Designing a minibinder against biofilm stress and motility protein A

How can a helical binder grip a surface of strands and loops where small polar side chains lie among hydrophobic and charged ones? Covering nonpolar groups is generally favorable, but a polar group taken out of water needs a new partner. This site on biofilm stress and motility protein A from Enterobacterales poses that problem to a 94-residue minibinder.

Target sequence, possibly one domain of the protein: MCRLLTLLFILLTAGCSQLETRPEPPPPPTSRAQEVTRAQSQSLSQSRLGTVSVSEHGSPDDAERAIAAKANAAGAAYYYIQLVSETVMPGLWYSSAILYGPLTTASPQQ

Starting binder: SPDYEGMFEAFLEEFEALLEQLREHGSEEALGMAARGQRFMNDMQAVFADFMEEYRQALGRDPADVREEERDLEEMLGMMQEFIDNFKAFLANN

Every structure here is predicted and every verdict on binding is inferred from those structures, with nothing measured. Each step mutates the incumbent, the best design so far, and is compared with it. Residues belong to the binder unless marked as the target's.

1. Asp43, in helix 2, rests against target Leu83 and hydrogen-bonds to target Ser85. What does p.Asp43Asn do? Result: Predicted affinity is about the same, and the starting design remains the incumbent. The binder shifts, and Asn43 keeps the leucine contact without the hydrogen bond, suggesting that neither that bond nor the charge is essential.

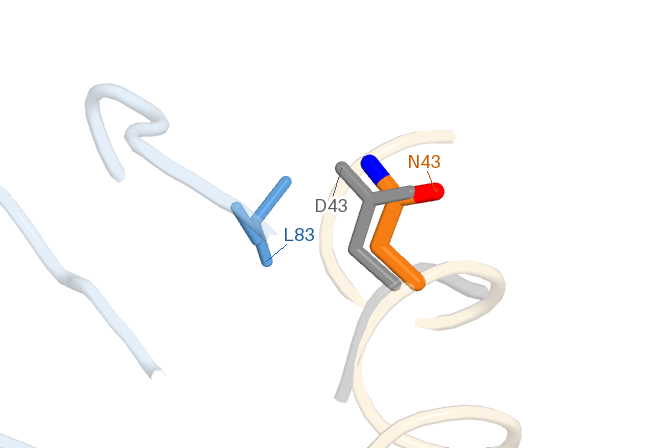
The p.Asp43Asn site with target Leu83, old binder overlaid on the new pose; close-ups show old side chains gray, new ones orange and target residues blue. Only one of the repeated predictions is pictured each time, with dashes for its possible hydrogen bonds; the discussion ignores those that don't recur across predictions.

2. Phe40, in helix 2, lies across target Ser85, Thr87 and Tyr94. How does p.Phe40Asn fare? Result: The variant is inferior by the score and cannot be placed reliably on the target. A small amide probably cannot cover this patch as the ring does.

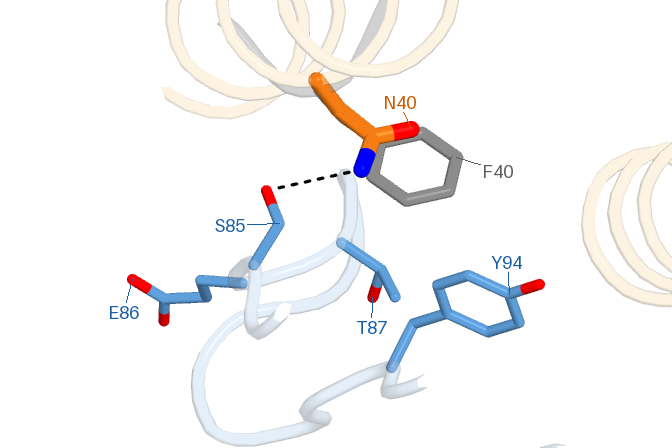
The p.Phe40Asn site with target Ser85, Glu86, Thr87 and Tyr94.

3. Arg36, in helix 2, touches target Glu86 and Pro90 and hydrogen-bonds to the backbone of target Val88, while Glu68, in helix 3, has no steady target partner. What follows from p.Arg36Tyr + p.Glu68Asp? Result: Predicted affinity is far lower, with no dependable binding arrangement. Losing arginine's hold on the loop is a plausible cause, although the mutations are not separated.

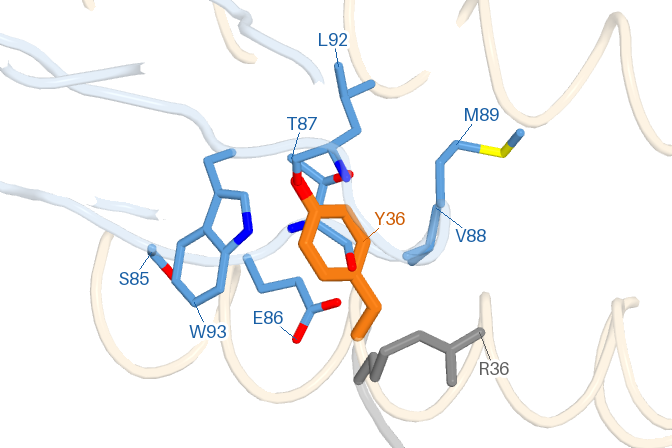
The p.Arg36Tyr site, overlaid on the earlier pose, with target residues including Glu86 and Val88.

4. Asp72, in helix 3, forms a salt bridge with target Arg48 and touches target Thr51. How does p.Asp72Tyr compare? Result: It is level by the score and is not kept. Tyr72 leans on target Gly50 instead, so either the bridge matters little or the new packing offsets its loss.

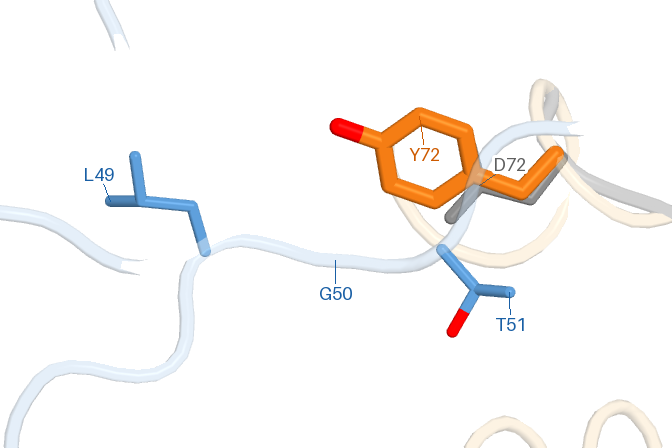
The p.Asp72Tyr site with target Leu49, Gly50 and Thr51, in the new pose.

5. What if p.Asp43Leu puts a hydrocarbon in place of the acid that meets target Leu83 and Ser85? Result: Predicted affinity hardly moves, and the incumbent stays. Leu43 contacts only target Leu83, again implying that the hydrogen bond is dispensable.

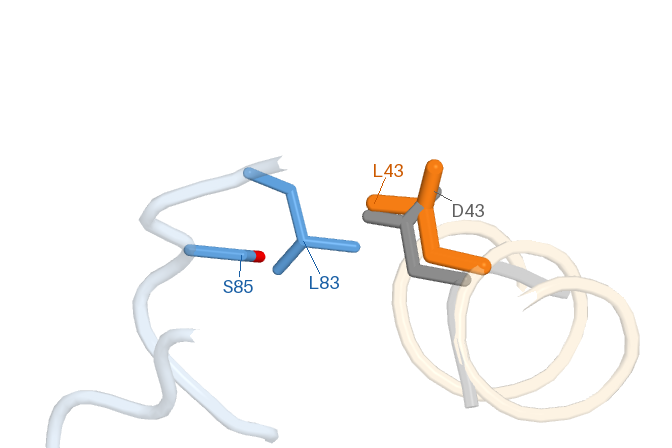
The p.Asp43Leu site with target Leu83 and Ser85, in the new pose.

6. Gly37, in helix 2, grazes target Val88, and Asp72 meets target Arg48 and Thr51. What comes of p.Gly37Leu + p.Asp72Trp? Result: This pair is inferior by the score, and its placement is uncertain. Since position 72 accepts tyrosine, crowding at position 37 is plausible, but the larger tryptophan could also be responsible.

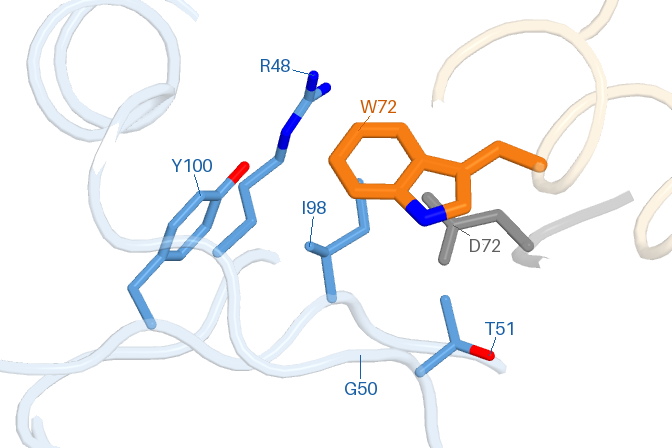
The p.Asp72Trp site with target Arg48, Gly50, Thr51, Ile98 and Tyr100.

7. Phe83, in helix 3, sits against target Thr87. What is the effect of p.Phe83Asn? Result: Predicted affinity is far higher, and the variant becomes the incumbent. Asn83 touches target Val88 and hydrogen-bonds to its backbone, probably satisfying a polar group that a phenyl ring cannot. As the binder shifts, Arg36 gains contact with target Val88, Met44 meets target Leu83 and Glu75 hydrogen-bonds to target Ser53, while Phe90 leaves target Met89.

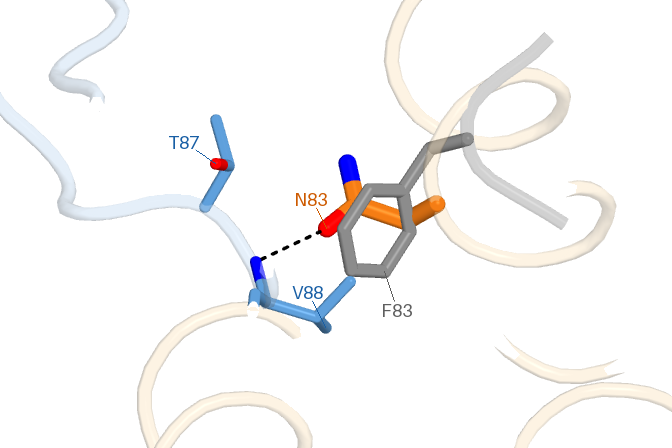
The p.Phe83Asn site with target Thr87 and Val88, in the new pose.

8. Leu12, in helix 1, makes no lasting contact with the target. Does p.Leu12Val matter? Result: Predicted affinity is lower. Val12 also lacks a steady partner, but the binder moves, bringing Phe40, Asp43 and Met44 against target Thr87, Leu83 and Tyr94, respectively. These gains do not explain the decline; altered packing within the binder might.

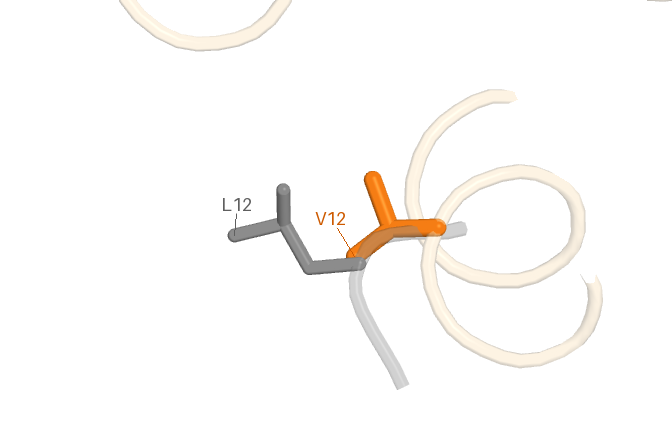
The p.Leu12Val site, with no target residue near enough to draw.

9. Glu54, in helix 2, now forms a salt bridge with target Arg48. What happens with p.Glu54Lys? Result: By the score, the variant is far inferior. Lys54 touches target Ile98 and the bridge is gone, so the charge reversal likely turns attraction to the arginine into repulsion.

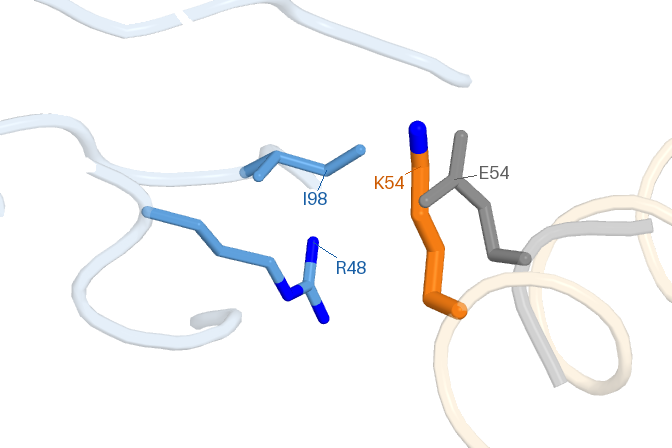
The p.Glu54Lys site with target Arg48 and Ile98.

10. Phe40 now only brushes target Ser85, Glu86 and Thr87, while Met79, in helix 3, rests on target Tyr94. How does p.Phe40Lys + p.Met79Tyr fare? Result: Predicted affinity is far lower, and no trustworthy arrangement emerges. A charge at position 40 or a rigid ring at position 79 could disturb packing, and neither can be blamed alone.

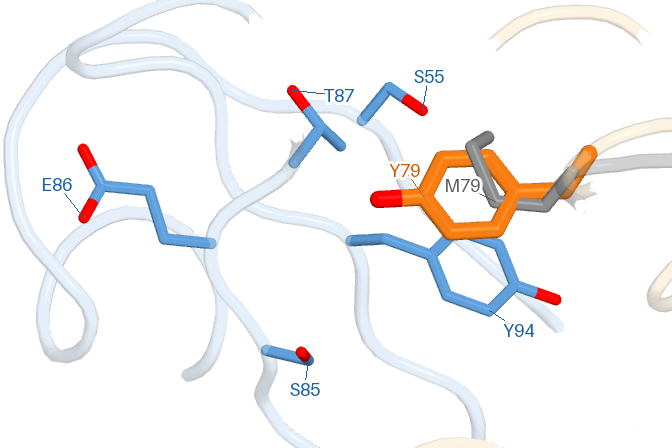
The p.Met79Tyr site, overlaid on the earlier pose, with target residues including Ser55 and Tyr94.

11. What does p.Phe40Ser do at that same position beside target Ser85, Glu86 and Thr87? Result: It is inferior by the score. Ser40 skims target Ser85 and Glu86, and Asn86 gains contact with target Val88. As with asparagine at position 40, lost hydrophobic bulk is the likely cost, even though the ring's contacts look light.

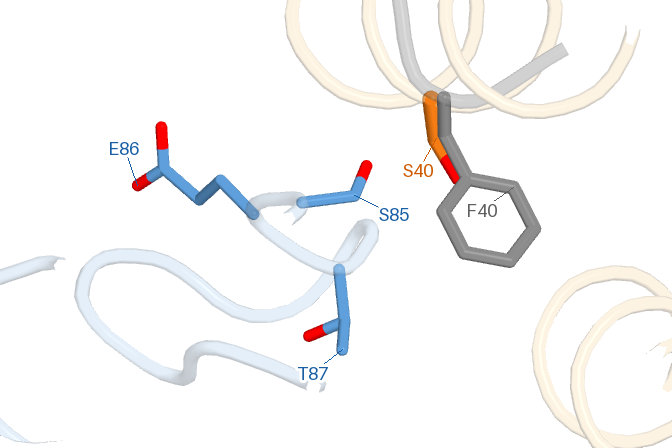
The p.Phe40Ser site with target Ser85, Glu86 and Thr87.

12. Arg36 lies along target Glu86, Val88 and Pro90, hydrogen-bonding to the valine's backbone. What follows from p.Arg36Glu? Result: Predicted affinity is far lower, and the binder's position is unresolved. A carboxylate cannot donate that hydrogen bond and may be repelled by target Glu86.

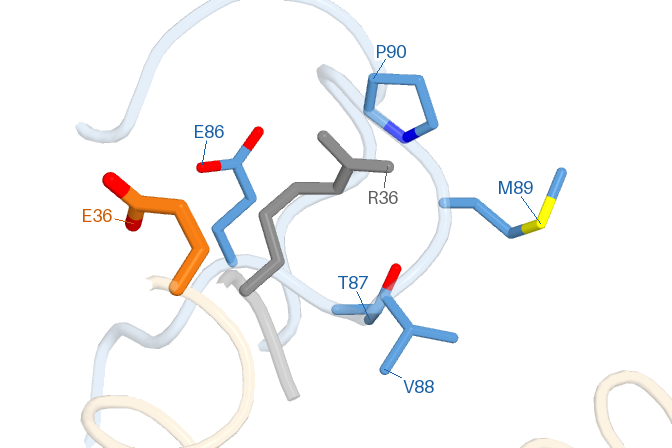
The p.Arg36Glu site, overlaid on the earlier pose, with target Glu86 through Pro90.

13. Glu75, in helix 3, hydrogen-bonds to target Ser53. How does p.Glu75Asp compare? Result: The designs are about even by the score, so Glu75 stays. The shorter Asp75 loses the bond and only grazes target Tyr94, which suggests that the bond contributes little here.

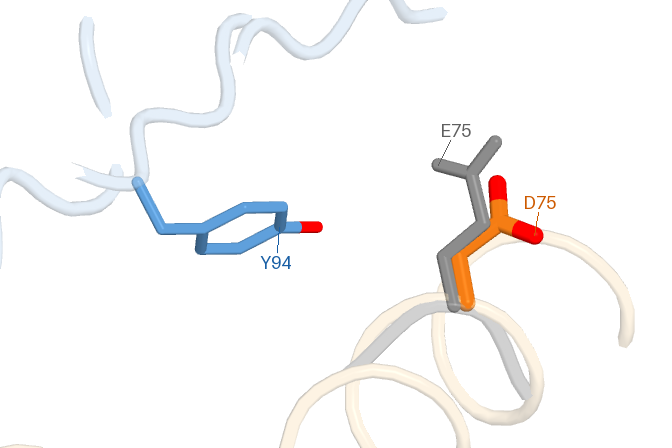
The p.Glu75Asp site with target Tyr94, in the new pose.

14. What if p.Arg36Thr places a neutral side chain where arginine meets target Glu86, Val88 and Pro90? Result: The variant is far inferior by the score and has no reliable placement. Repulsion cannot explain this case, so arginine's reach, positive charge and hydrogen bonding are probably what the position needs.

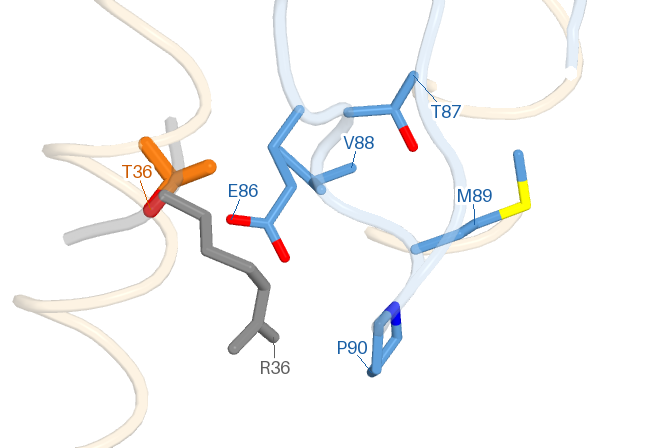
The p.Arg36Thr site with target Glu86 through Pro90.

15. Met76, in helix 3, makes only glancing contact with target Tyr94. What does p.Met76Lys do? Result: Predicted affinity is higher, and the mutation is carried forward. Lys76 hydrogen-bonds to target Ser96, so its amine seems to suit this polar part of the strands. Elsewhere, Met33 meets target Val88 and Glu68 meets target Gly50, while Met44 leaves target Leu83.

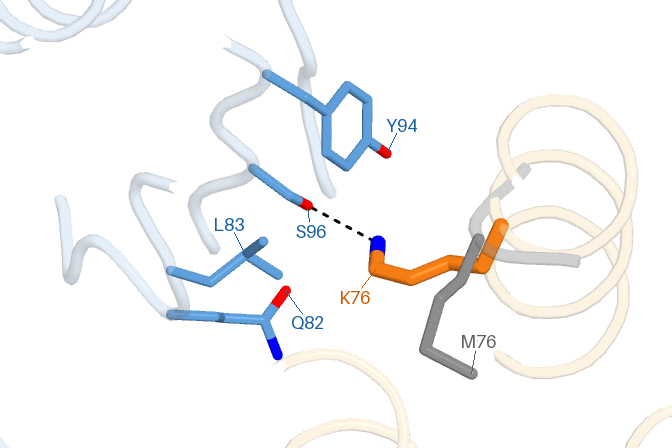
The p.Met76Lys site with target Gln82, Leu83, Tyr94 and Ser96.

16. With Lys76 bonded to target Ser96, how does p.Lys76Leu fare? Result: Leucine is inferior by the score. Leu76 merely brushes target Leu83. Arg39 and Asp72 gain salt bridges to target Glu86 and Arg48, respectively, and Met44 regains target Leu83, but Phe40 leaves target Ser85, and the binder's Glu68 and Arg71 lose hydrogen bonds to the backbone of target Thr51. Both methionine and leucine trail lysine, supporting a role for its polar tip.

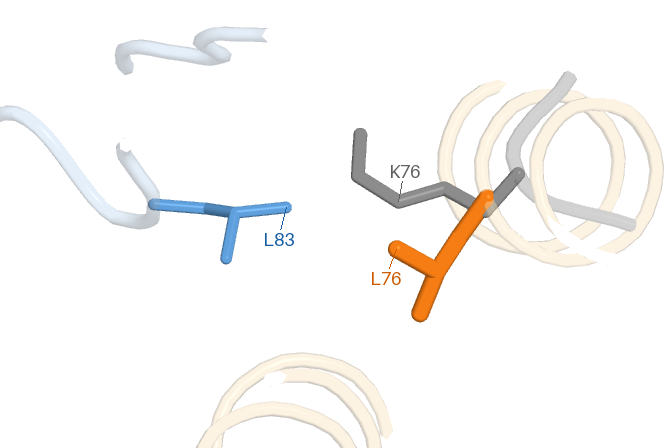
The p.Lys76Leu site with target Leu83, in the new pose.

17. Phe87, in helix 3, presses against target Val88. What comes of p.Phe87Ile? Result: Superior by the score, this variant becomes the incumbent. Ile87 keeps the valine contact, and Asn83 now also touches target Thr87. The smaller hydrophobic side chain may let the helix settle better against the loop.

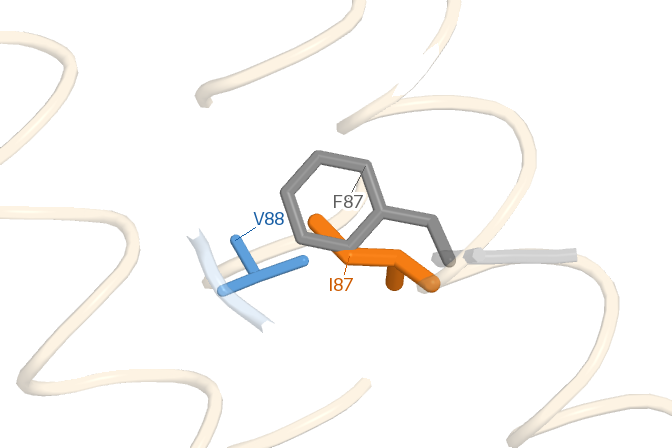
The p.Phe87Ile site with target Val88.

18. Asp65, in helix 3, has no regular partner on the target. What is the effect of p.Asp65Leu? Result: Predicted affinity is essentially unchanged, and the mutation is not kept. Leu65 reaches target Arg48 and Phe40 meets target Tyr94, but the added contacts bring no evident benefit.

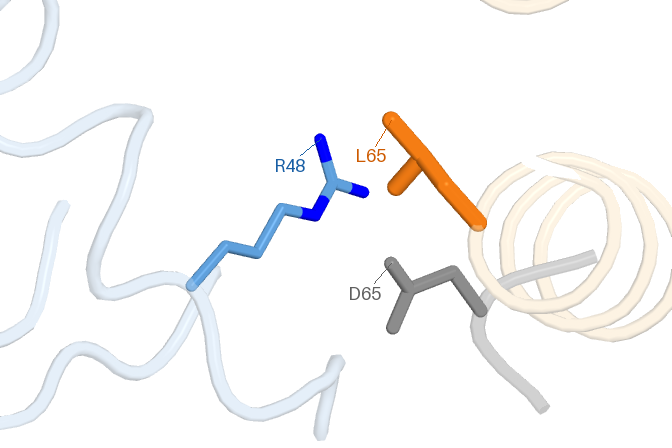
The p.Asp65Leu site with target Arg48.

19. Phe51, in helix 2, rests on target Gln82, and Glu69, in helix 3, forms a salt bridge with target Arg48. What happens with p.Phe51Val + p.Glu69Leu? Result: Predicted affinity is higher, and both mutations are kept. Val51 only skims the glutamine, while Leu69 lies against the arginine. Phe40 gains target Thr87 and Tyr94, and Met44 also reaches that tyrosine; Arg71 and Asp72 lose hydrogen bonds to target Thr51, and Asn83 leaves target Thr87. Better packing around the tyrosine may outweigh the losses, though neither mutation can be credited alone.

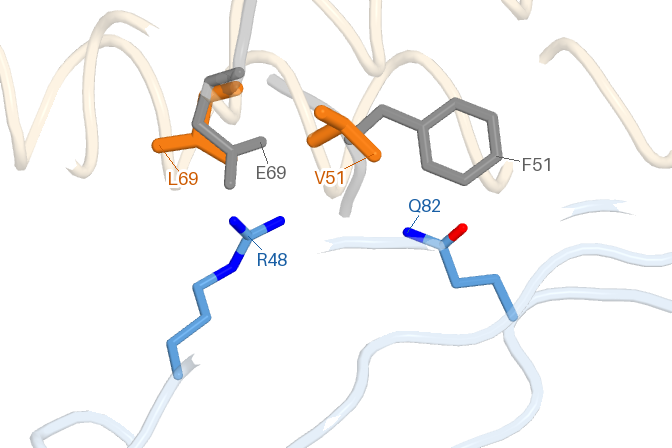
The p.Phe51Val + p.Glu69Leu sites with target Arg48 and Gln82.

The best design overall carries p.Phe51Val + p.Glu69Leu + p.Met76Lys + p.Phe83Asn + p.Phe87Ile. It is far superior to the start by the score, and its interface is predicted with confidence.

Final binder: SPDYEGMFEAFLEEFEALLEQLREHGSEEALGMAARGQRFMNDMQAVFADVMEEYRQALGRDPADVRELERDLEEKLGMMQENIDNIKAFLANN

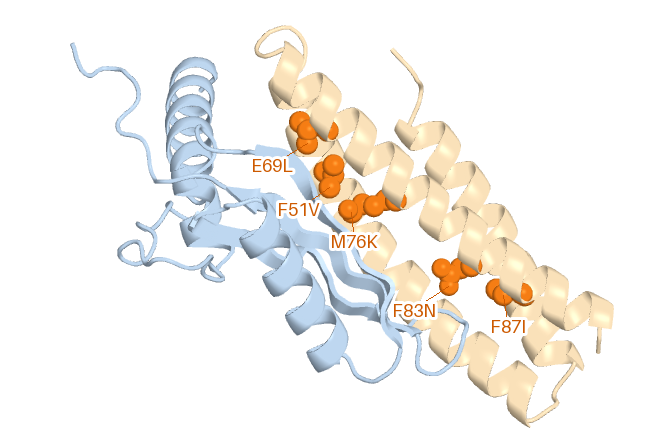
The final complex, with the target pale blue, the binder pale orange and side chains that differ from the start as orange spheres.

The predictions favor a binder that holds the loop around target Val88 from both helix 2 and helix 3. Arg36 and Asn83 supply hydrogen bonds to its backbone, and the compact, hydrophobic Ile87 adds packing. Over the strands, the favored design covers target Tyr94 with Phe40, Met44 and Met79, of which only Phe40 is tested alone. Position 76 prefers a long hydrogen-bond donor, with Lys76 reaching target Gln82 and Ser96 in the final model. Val51 and Leu69 are favored as a pair, whereas positions 43, 65, 72 and 75 tolerate the single mutations tried.

The predictions argue against replacing Arg36, putting a small polar residue at position 40, making position 76 nonpolar, restoring phenylalanine at 83 or 87, or shortening Leu12. They also disfavor lysine at position 54, near target Arg48, even though Glu54 is not among the final model's contacts.